Pairing a minibinder with an archaeal ArsR family regulator

An exposed β-strand poses a particular chemical problem. Its backbone offers hydrogen bonds, but water can satisfy these too, so a binder must also complement the greasy and charged side chains nearby. The target here, an archaeal ArsR family transcriptional regulator, presented such a strand, flanked by helices.

The target sequence was: MPEDDRSIEEILDTIGDQHARRVLAAVSREPKSAKELSEECDLSLPTVYRRIEMLEEYNLISDRTLVAEDGNHYKVFESNFESTVISLEDDQYQVRIYRTENLPDRFSQLWDELGAE

The starting binder, 72 residues long, was: MSKKEKKKLEKRLKKYQKILIKDAKKEWKKKGGKKIIRIYIIALPDIGAFAMFTIPIDENGNVLKATSKVLN

Backbone model:
Amino acid sequence: MPEDDRSIEEILDTIGDQHARRVLAAVSREPKSAKELSEECDLSLPTVYRRIEMLEEYNLISDRTLVAEDGNHYKVFESNFESTVISLEDDQYQVRIYRTENLPDRFSQLWDELGAE
Amino acid sequence: MSKKEKKKLEKRLKKYQKILIKDAKKEWKKKGGKKIIRIYIIALPDIGAFAMFTIPIDENGNVLKATSKVLN
């Protein structure tokens, strides 16, 4: 089971968190370090790291280590999130989360076309 | 965001909404024509934001007040 009801609820709570959304949106444009996120989102470093931890728990964000020209290593974070679809039916929620590698074919052509405009 | 950029974004969101209404109607048919609310939260990487679309469909297949908004 990739996700259960409790995991889905926690992911929705994470996406419902404004600071987590701002961090995730910022890394969706391009990979960024925690320091860059702190500056861009106007959040303290501890706040950024807490939201990164929340997002990493559900694989909505991941990190890479880069090497600067001076040889120093540093982490950048990048988004794995594309979309969420929630269906509310009479007596229950159904939630589907799409990450960059599993976006359905019917949406991929659409997003490319709309993004190109 | 400039006034021109806001108008471009609104036009873009309207195009998304039209296509998502078609997707929501397809799901409504799959569910046997029961009323359903479809909520889509979609990354907009080029502007560093998300868009949320809410598409309610009643028992007769009518799309009620569909809305869209940008989330930050």

All structures and outcomes were computed rather than measured, with changes in binding inferred from how a model rated each variant's interface.

At the start, binder residues I37, I39, I41 and A43 made backbone hydrogen bonds with target residues L88, I86, T84 and E82, respectively. The binder's first helix lay against the target's C-terminal helix, and its F50 rested on a patch around target L24. Each trial placed mutations in the template, meaning the best design so far.

Trial 1 combined R38I, I41L and F50I. Binder R38 had hydrogen-bonded to target S87, I41 had paired with target T84, and F50 had touched target R21, L24, A25 and F81. The set was predicted to be strongly deleterious, and no reliable bound structure emerged. Losing the broad aromatic ring may have mattered, but the three effects could not be separated.

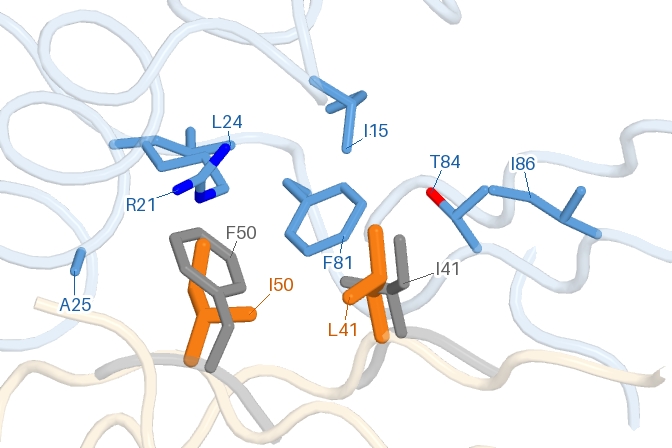
Binder mutations I41L and F50I near target R21, L24, F81 and T84, with old side chains in gray, new ones in orange and target residues in blue. The close-ups each come from a single predicted structure, whose polar contacts are dashed; only those that persist from model to model count as bonds in the text.

In trial 2, I37V, I39W and A43G changed the residues paired with target L88, I86 and E82. The prediction was deleterious, and the binder's placement became uncertain. Backbone pairing depends on side chains too, and either a bulky tryptophan or a flexible glycine could have unsettled the strand.

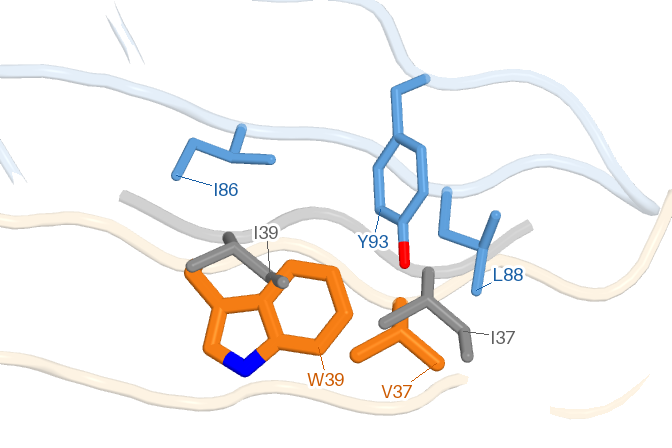
I39W and I37V beside target I86, L88 and Y93.

Trial 3 brought together L20V, I41R and A43L. Binder L20, in the helix, had no consistent partner, while the two strand residues had paired with target T84 and E82. This combination was predicted to be strongly deleterious. There was no dependable complex to inspect, though putting a charge at hydrophobic position 41 was a plausible cost.

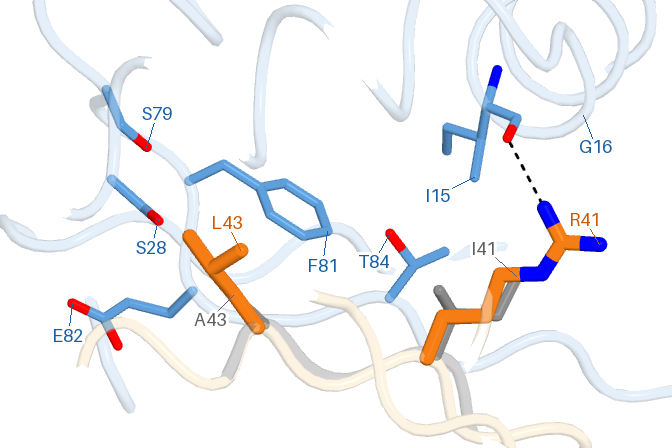
I41R and A43L with target I15, S28, F81, E82 and T84.

Trial 4 made K31D, I39M and I41D. The helix residue K31 had formed a salt bridge with target E89 and a hydrogen bond with target Q94, and the isoleucines had paired with the target strand. The predicted effect was strongly deleterious, with no trustworthy arrangement of the chains. Aspartate might have repelled target E89 from position 31, and it is a poor strand former for position 41.

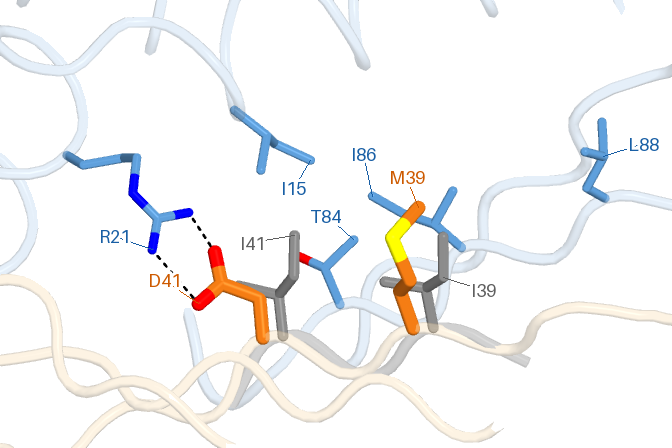
I41D and I39M near target I15, T84, I86 and L88.

Trial 5 tested I39L alone, at the residue paired with target I86. It was predicted to be deleterious. Leucine kept the backbone bond and even packed against target I86, so the contacts did not explain the result. Perhaps the strand benefited from isoleucine's β-branching, which favors an extended backbone.

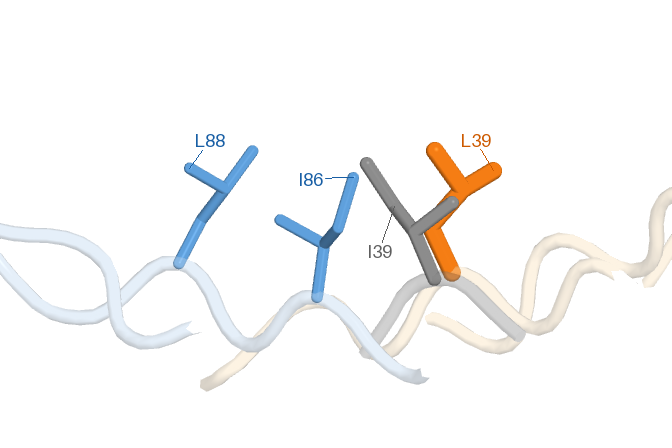
I39L beside target I86 and L88.

Trial 6, I36V, shortened a side chain that had rested on target E89 at the start of the binder strand. The mutation came out as deleterious in the prediction. Valine touched target S87 and E89, but binder K31 stopped packing against that glutamate and R38 against that serine. The smaller residue may have shifted its neighbors.

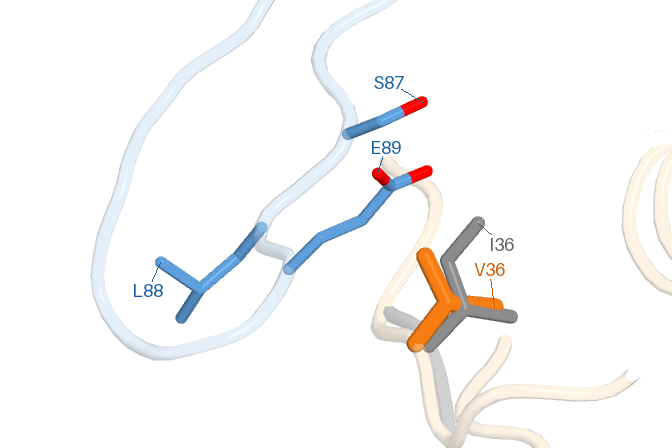
I36V with target S87, L88 and E89.

Trial 7 joined I36V to D23Y and R38M. Binder D23 had made a salt bridge from the helix to target R106, while I36 and R38 had touched target E89 and S87. Together they were predicted to be strongly deleterious, and the binder could not be placed with confidence. Since I36V alone had cost less, the other mutations probably added harm, possibly by removing the salt bridge.

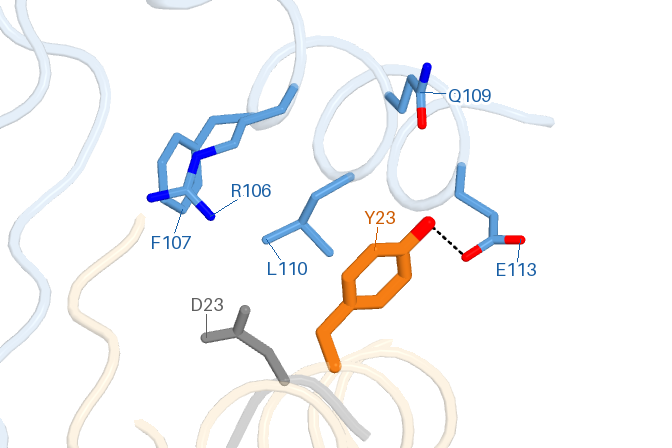
D23Y near target R106, F107 and L110.

Trial 8 introduced K15Y, Y16V and F50W. Binder K15 had formed a salt bridge with target E117, Y16 had touched target L114, and F50 had covered the patch around target L24. The predicted result was deleterious. Y15 now met target L114, V16 met target W111, and W50 gained target I15 while losing A25. New helix contacts apparently did not offset the lost salt bridge and the packing lost by binder I42 and A43.

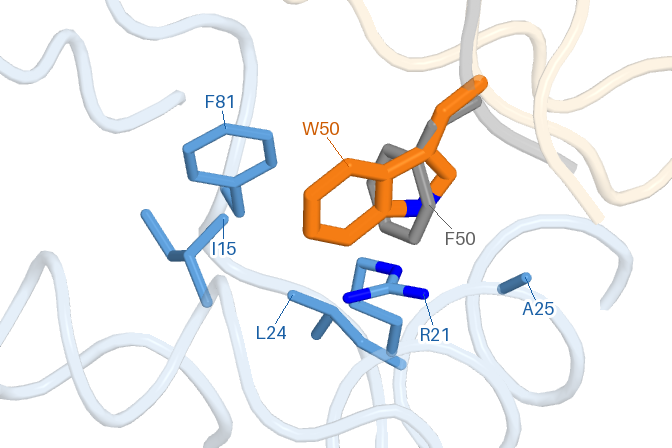
F50W among target I15, R21, L24, A25 and F81.

Trial 9 comprised I19M, R38Y and A43F, whose original residues had touched target L110 and L114, S87, and E82, respectively. This set was predicted to be neutral, and the template stayed. Methionine kept only target L110, tyrosine lay against target S87, and phenylalanine reached target S28 and R29. Gains at position 43 may have balanced losses elsewhere.

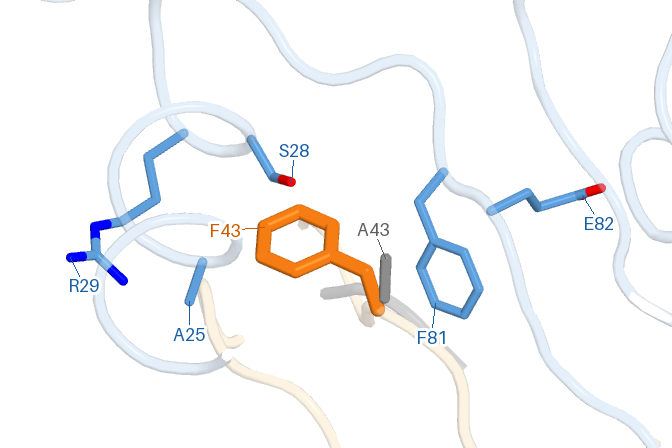
A43F with target S28, R29, F81 and E82.

In trial 10 the mutations were R38Q, F50Y and L71W. Binder R38 had bonded to target S87, F50 had occupied its largely hydrophobic patch, and the loop residue L71 had only grazed target R21. They were predicted to be deleterious, leaving no reliable geometry. A hydroxyl may have been unwelcome in that patch, although nothing isolated its effect.

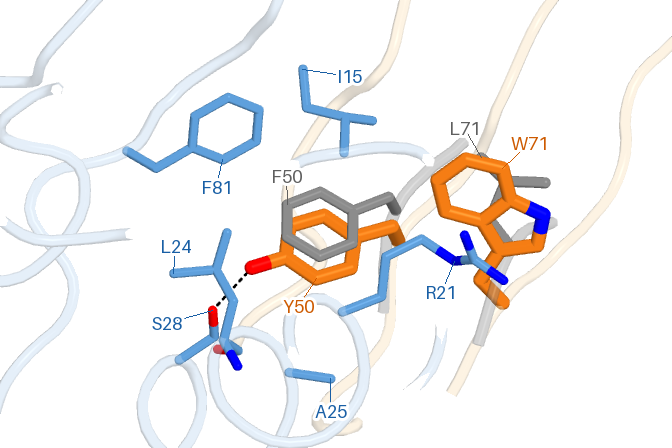
F50Y and L71W near target R21, L24, A25 and F81.

Trial 11 applied R38E, A43L and F50Q to residues that had met target S87, E82 and the L24 patch. The outcome was predicted to be deleterious. E38 gained a salt bridge with target R96, and L43 packed against target S28 and F81, but Q50 retained only target R21. Lost aromatic packing plausibly outweighed the additions.

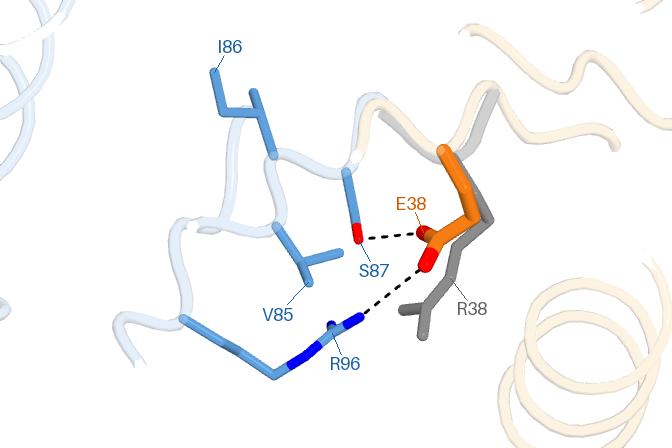
R38E with target V85, S87 and R96.

Trial 12 made K15S, I41V and I42Q, where the old residues had engaged target E117, T84 and W111, respectively. The model predicted a deleterious effect. Valine preserved the backbone pairing, and glutamine added hydrogen bonds to target E82, but serine lost the salt bridge and scarcely reached target L114. The new polar bonds may not have repaid the lost charge pair and hydrophobic bulk.

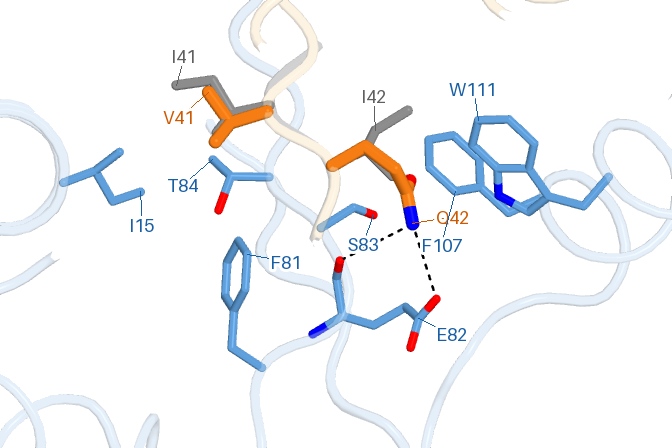
I41V and I42Q near target E82, T84 and W111.

Trial 13, Y40R, replaced a strand tyrosine that had leaned on target V85. It was predicted to be beneficial, and this design became the template. Arginine kept that contact, reached target F107 and formed a salt bridge with target D105. Its long aliphatic stem and charged tip probably suited this mixed surface. Binder L9 and R12 also gained contact with target W111, although K15, I19 and R38 lost some packing.

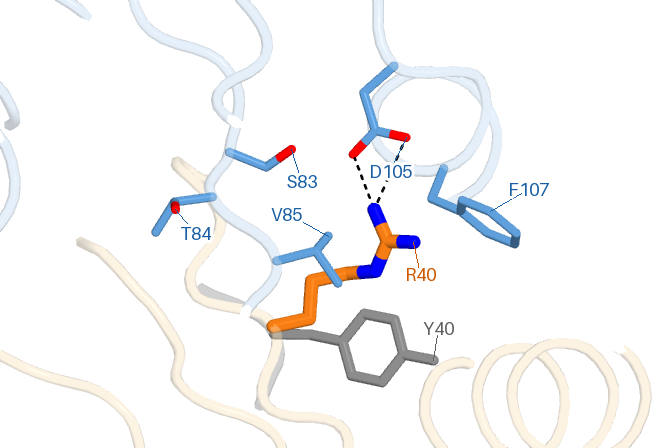
Y40R with target V85, D105 and F107.

Trial 14 put I39T into the new template, opposite target I86. The prediction was strongly deleterious. The backbone bond survived, while binder L9 and R12 lost target W111 and binder I19 and I42 gained packing. Threonine is β-branched but polar, and leucine is hydrophobic without that branch, so position 39 seemed to need both properties.

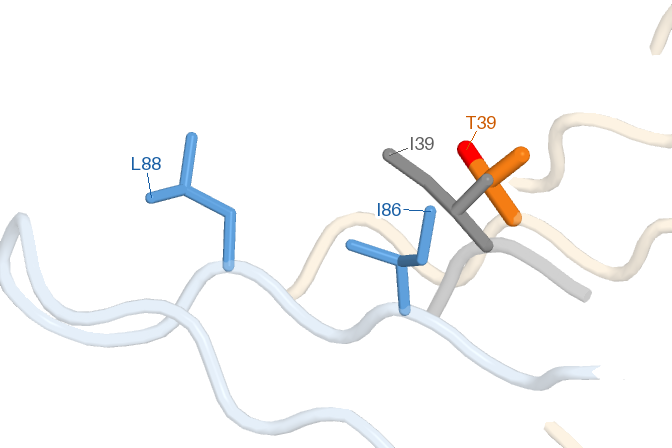
I39T beside target I86 and L88.

In trial 15, R40I replaced the arginine that touched target V85, F107 and D105. This was predicted to be strongly deleterious, and no convincing complex remained. Isoleucine could offer neither the salt bridge nor the reach of arginine or tyrosine, which may explain the size of the loss.

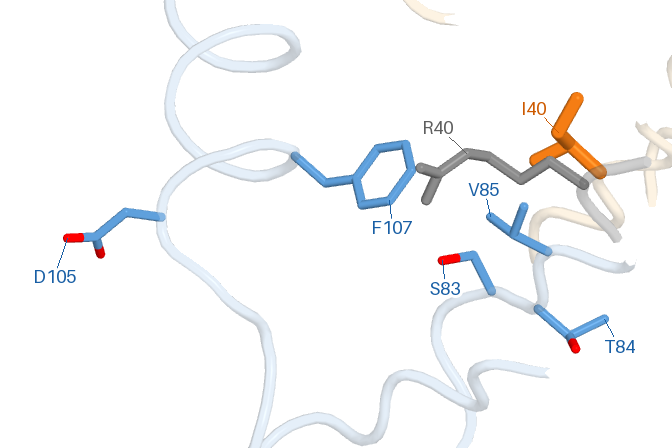
R40I with target V85, D105 and F107.

Trial 16, P45H, changed a loop proline that had rested against target S28. A deleterious effect was predicted. Histidine hydrogen-bonded to target S28 and E82, yet binder L9 and R12 again lost target W111. Proline's rigidity may have helped orient the binder more than the added bonds did.

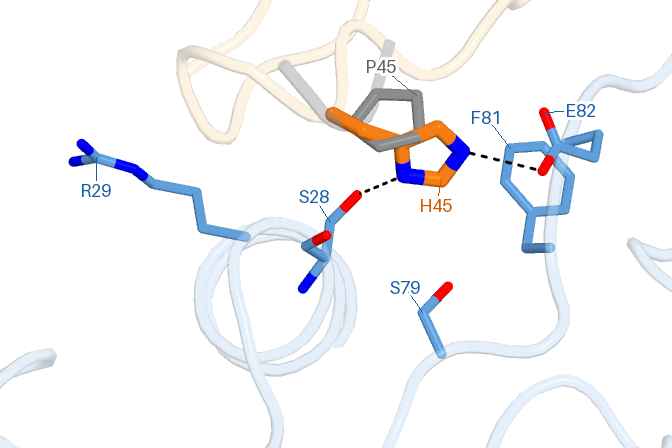
P45H near target S28, R29 and E82.

Trial 17 combined K35R, I36K and A43L. The loop residue K35 had only brushed target L88, E89 and D90, I36 had touched target S87 and E89, and A43 had paired with target E82. The set was predicted to be beneficial, and all three mutations joined Y40R in the template. R35 remained peripheral, K36 formed a salt bridge with target E89, and L43 packed against target A25, S28 and F81. Either gain could have contributed. A43L had also appeared in two deleterious sets, perhaps outweighed there by its companions.

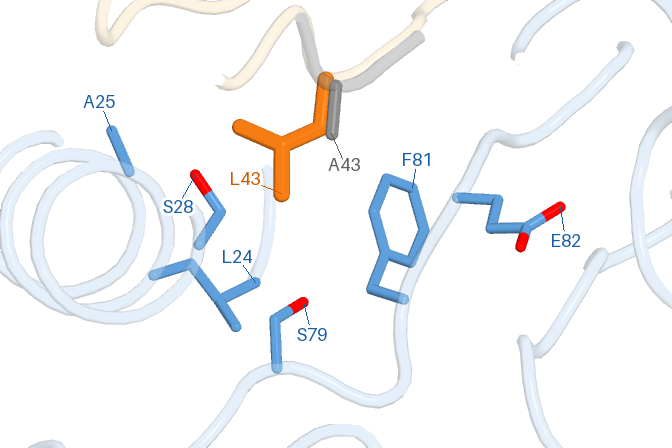
A43L among target A25, S28, F81 and E82.

Trial 18 tested Y16H in the helix. By now this tyrosine touched target F107, L110, W111 and L114, and hydrogen-bonded to the backbone of the first. The mutation was predicted to be strongly deleterious. Histidine retained only target W111 and L114, suggesting that the smaller, more polar ring could not span the surface or reach the backbone.

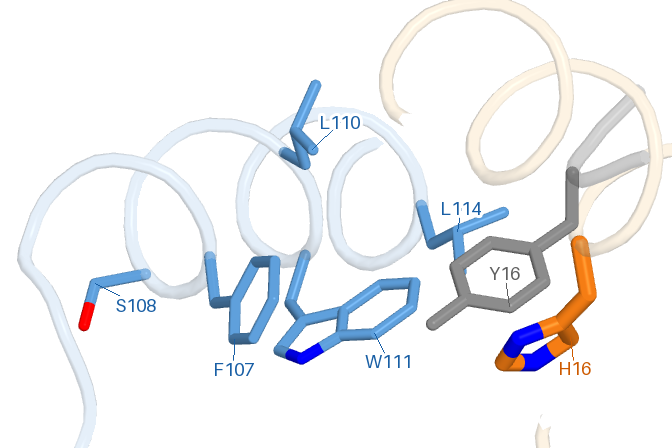
Y16H against target F107, L110, W111 and L114.

Trial 19, L43F, enlarged the residue lying against target A25, S28 and F81. Its predicted effect was strongly deleterious. Phenylalanine kept the backbone pairing but exchanged target F81 for R29, and binder R12, I42 and P45 lost interactions. As in trial 9, the ring met target R29 and missed F81, probably because it fitted the hollow less well than leucine.

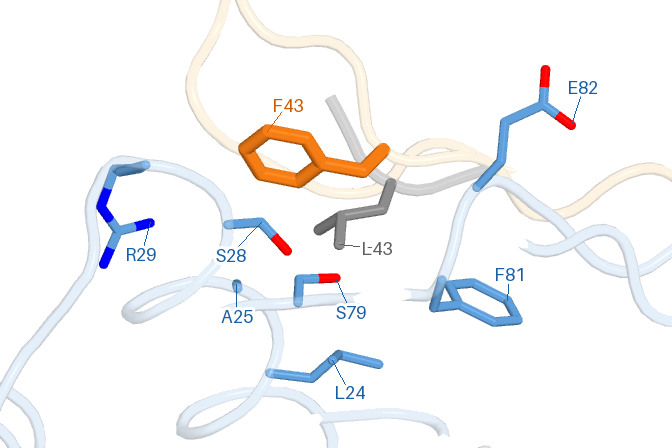
L43F with target A25, S28, R29 and F81.

The best design was therefore that of trial 17, which carried K35R, I36K, Y40R and A43L and was predicted to be a large improvement on the start.

Its sequence was: MSKKEKKKLEKRLKKYQKILIKDAKKEWKKKGGKRKIRIRIILLPDIGAFAMFTIPIDENGNVLKATSKVLN

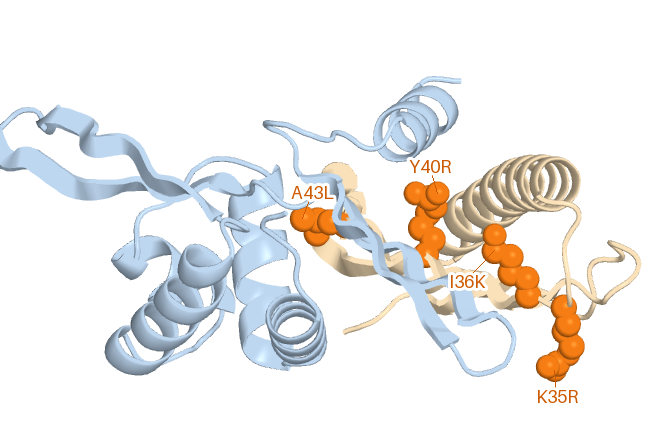
The final complex, with the target in pale blue, the binder in pale orange and side chains that differ from the start as orange spheres.

What the predictions favored was a binder strand paired with the target through positions 37, 39, 41 and 43. Isoleucine was preferred at 39, and every set that replaced it at 37 or 41 fared worse, though neither position was tested alone. Along that strand, the favored design had arginine at 40 for target V85, F107 and D105, leucine at 43 for the hollow by target F81, and, less certainly, lysine at 36 for target E89.

Around the strand, the predictions favored tyrosine at binder position 16 against the target's C-terminal helix, proline at 45 and, on evidence from combined mutations, phenylalanine at 50. They argued against leucine or threonine at 39, valine at 36, isoleucine at 40, histidine at 16 or 45, phenylalanine in place of leucine at 43 and, more tentatively, a charge at 41. Extra hydrogen bonds alone were no guarantee of better predicted binding.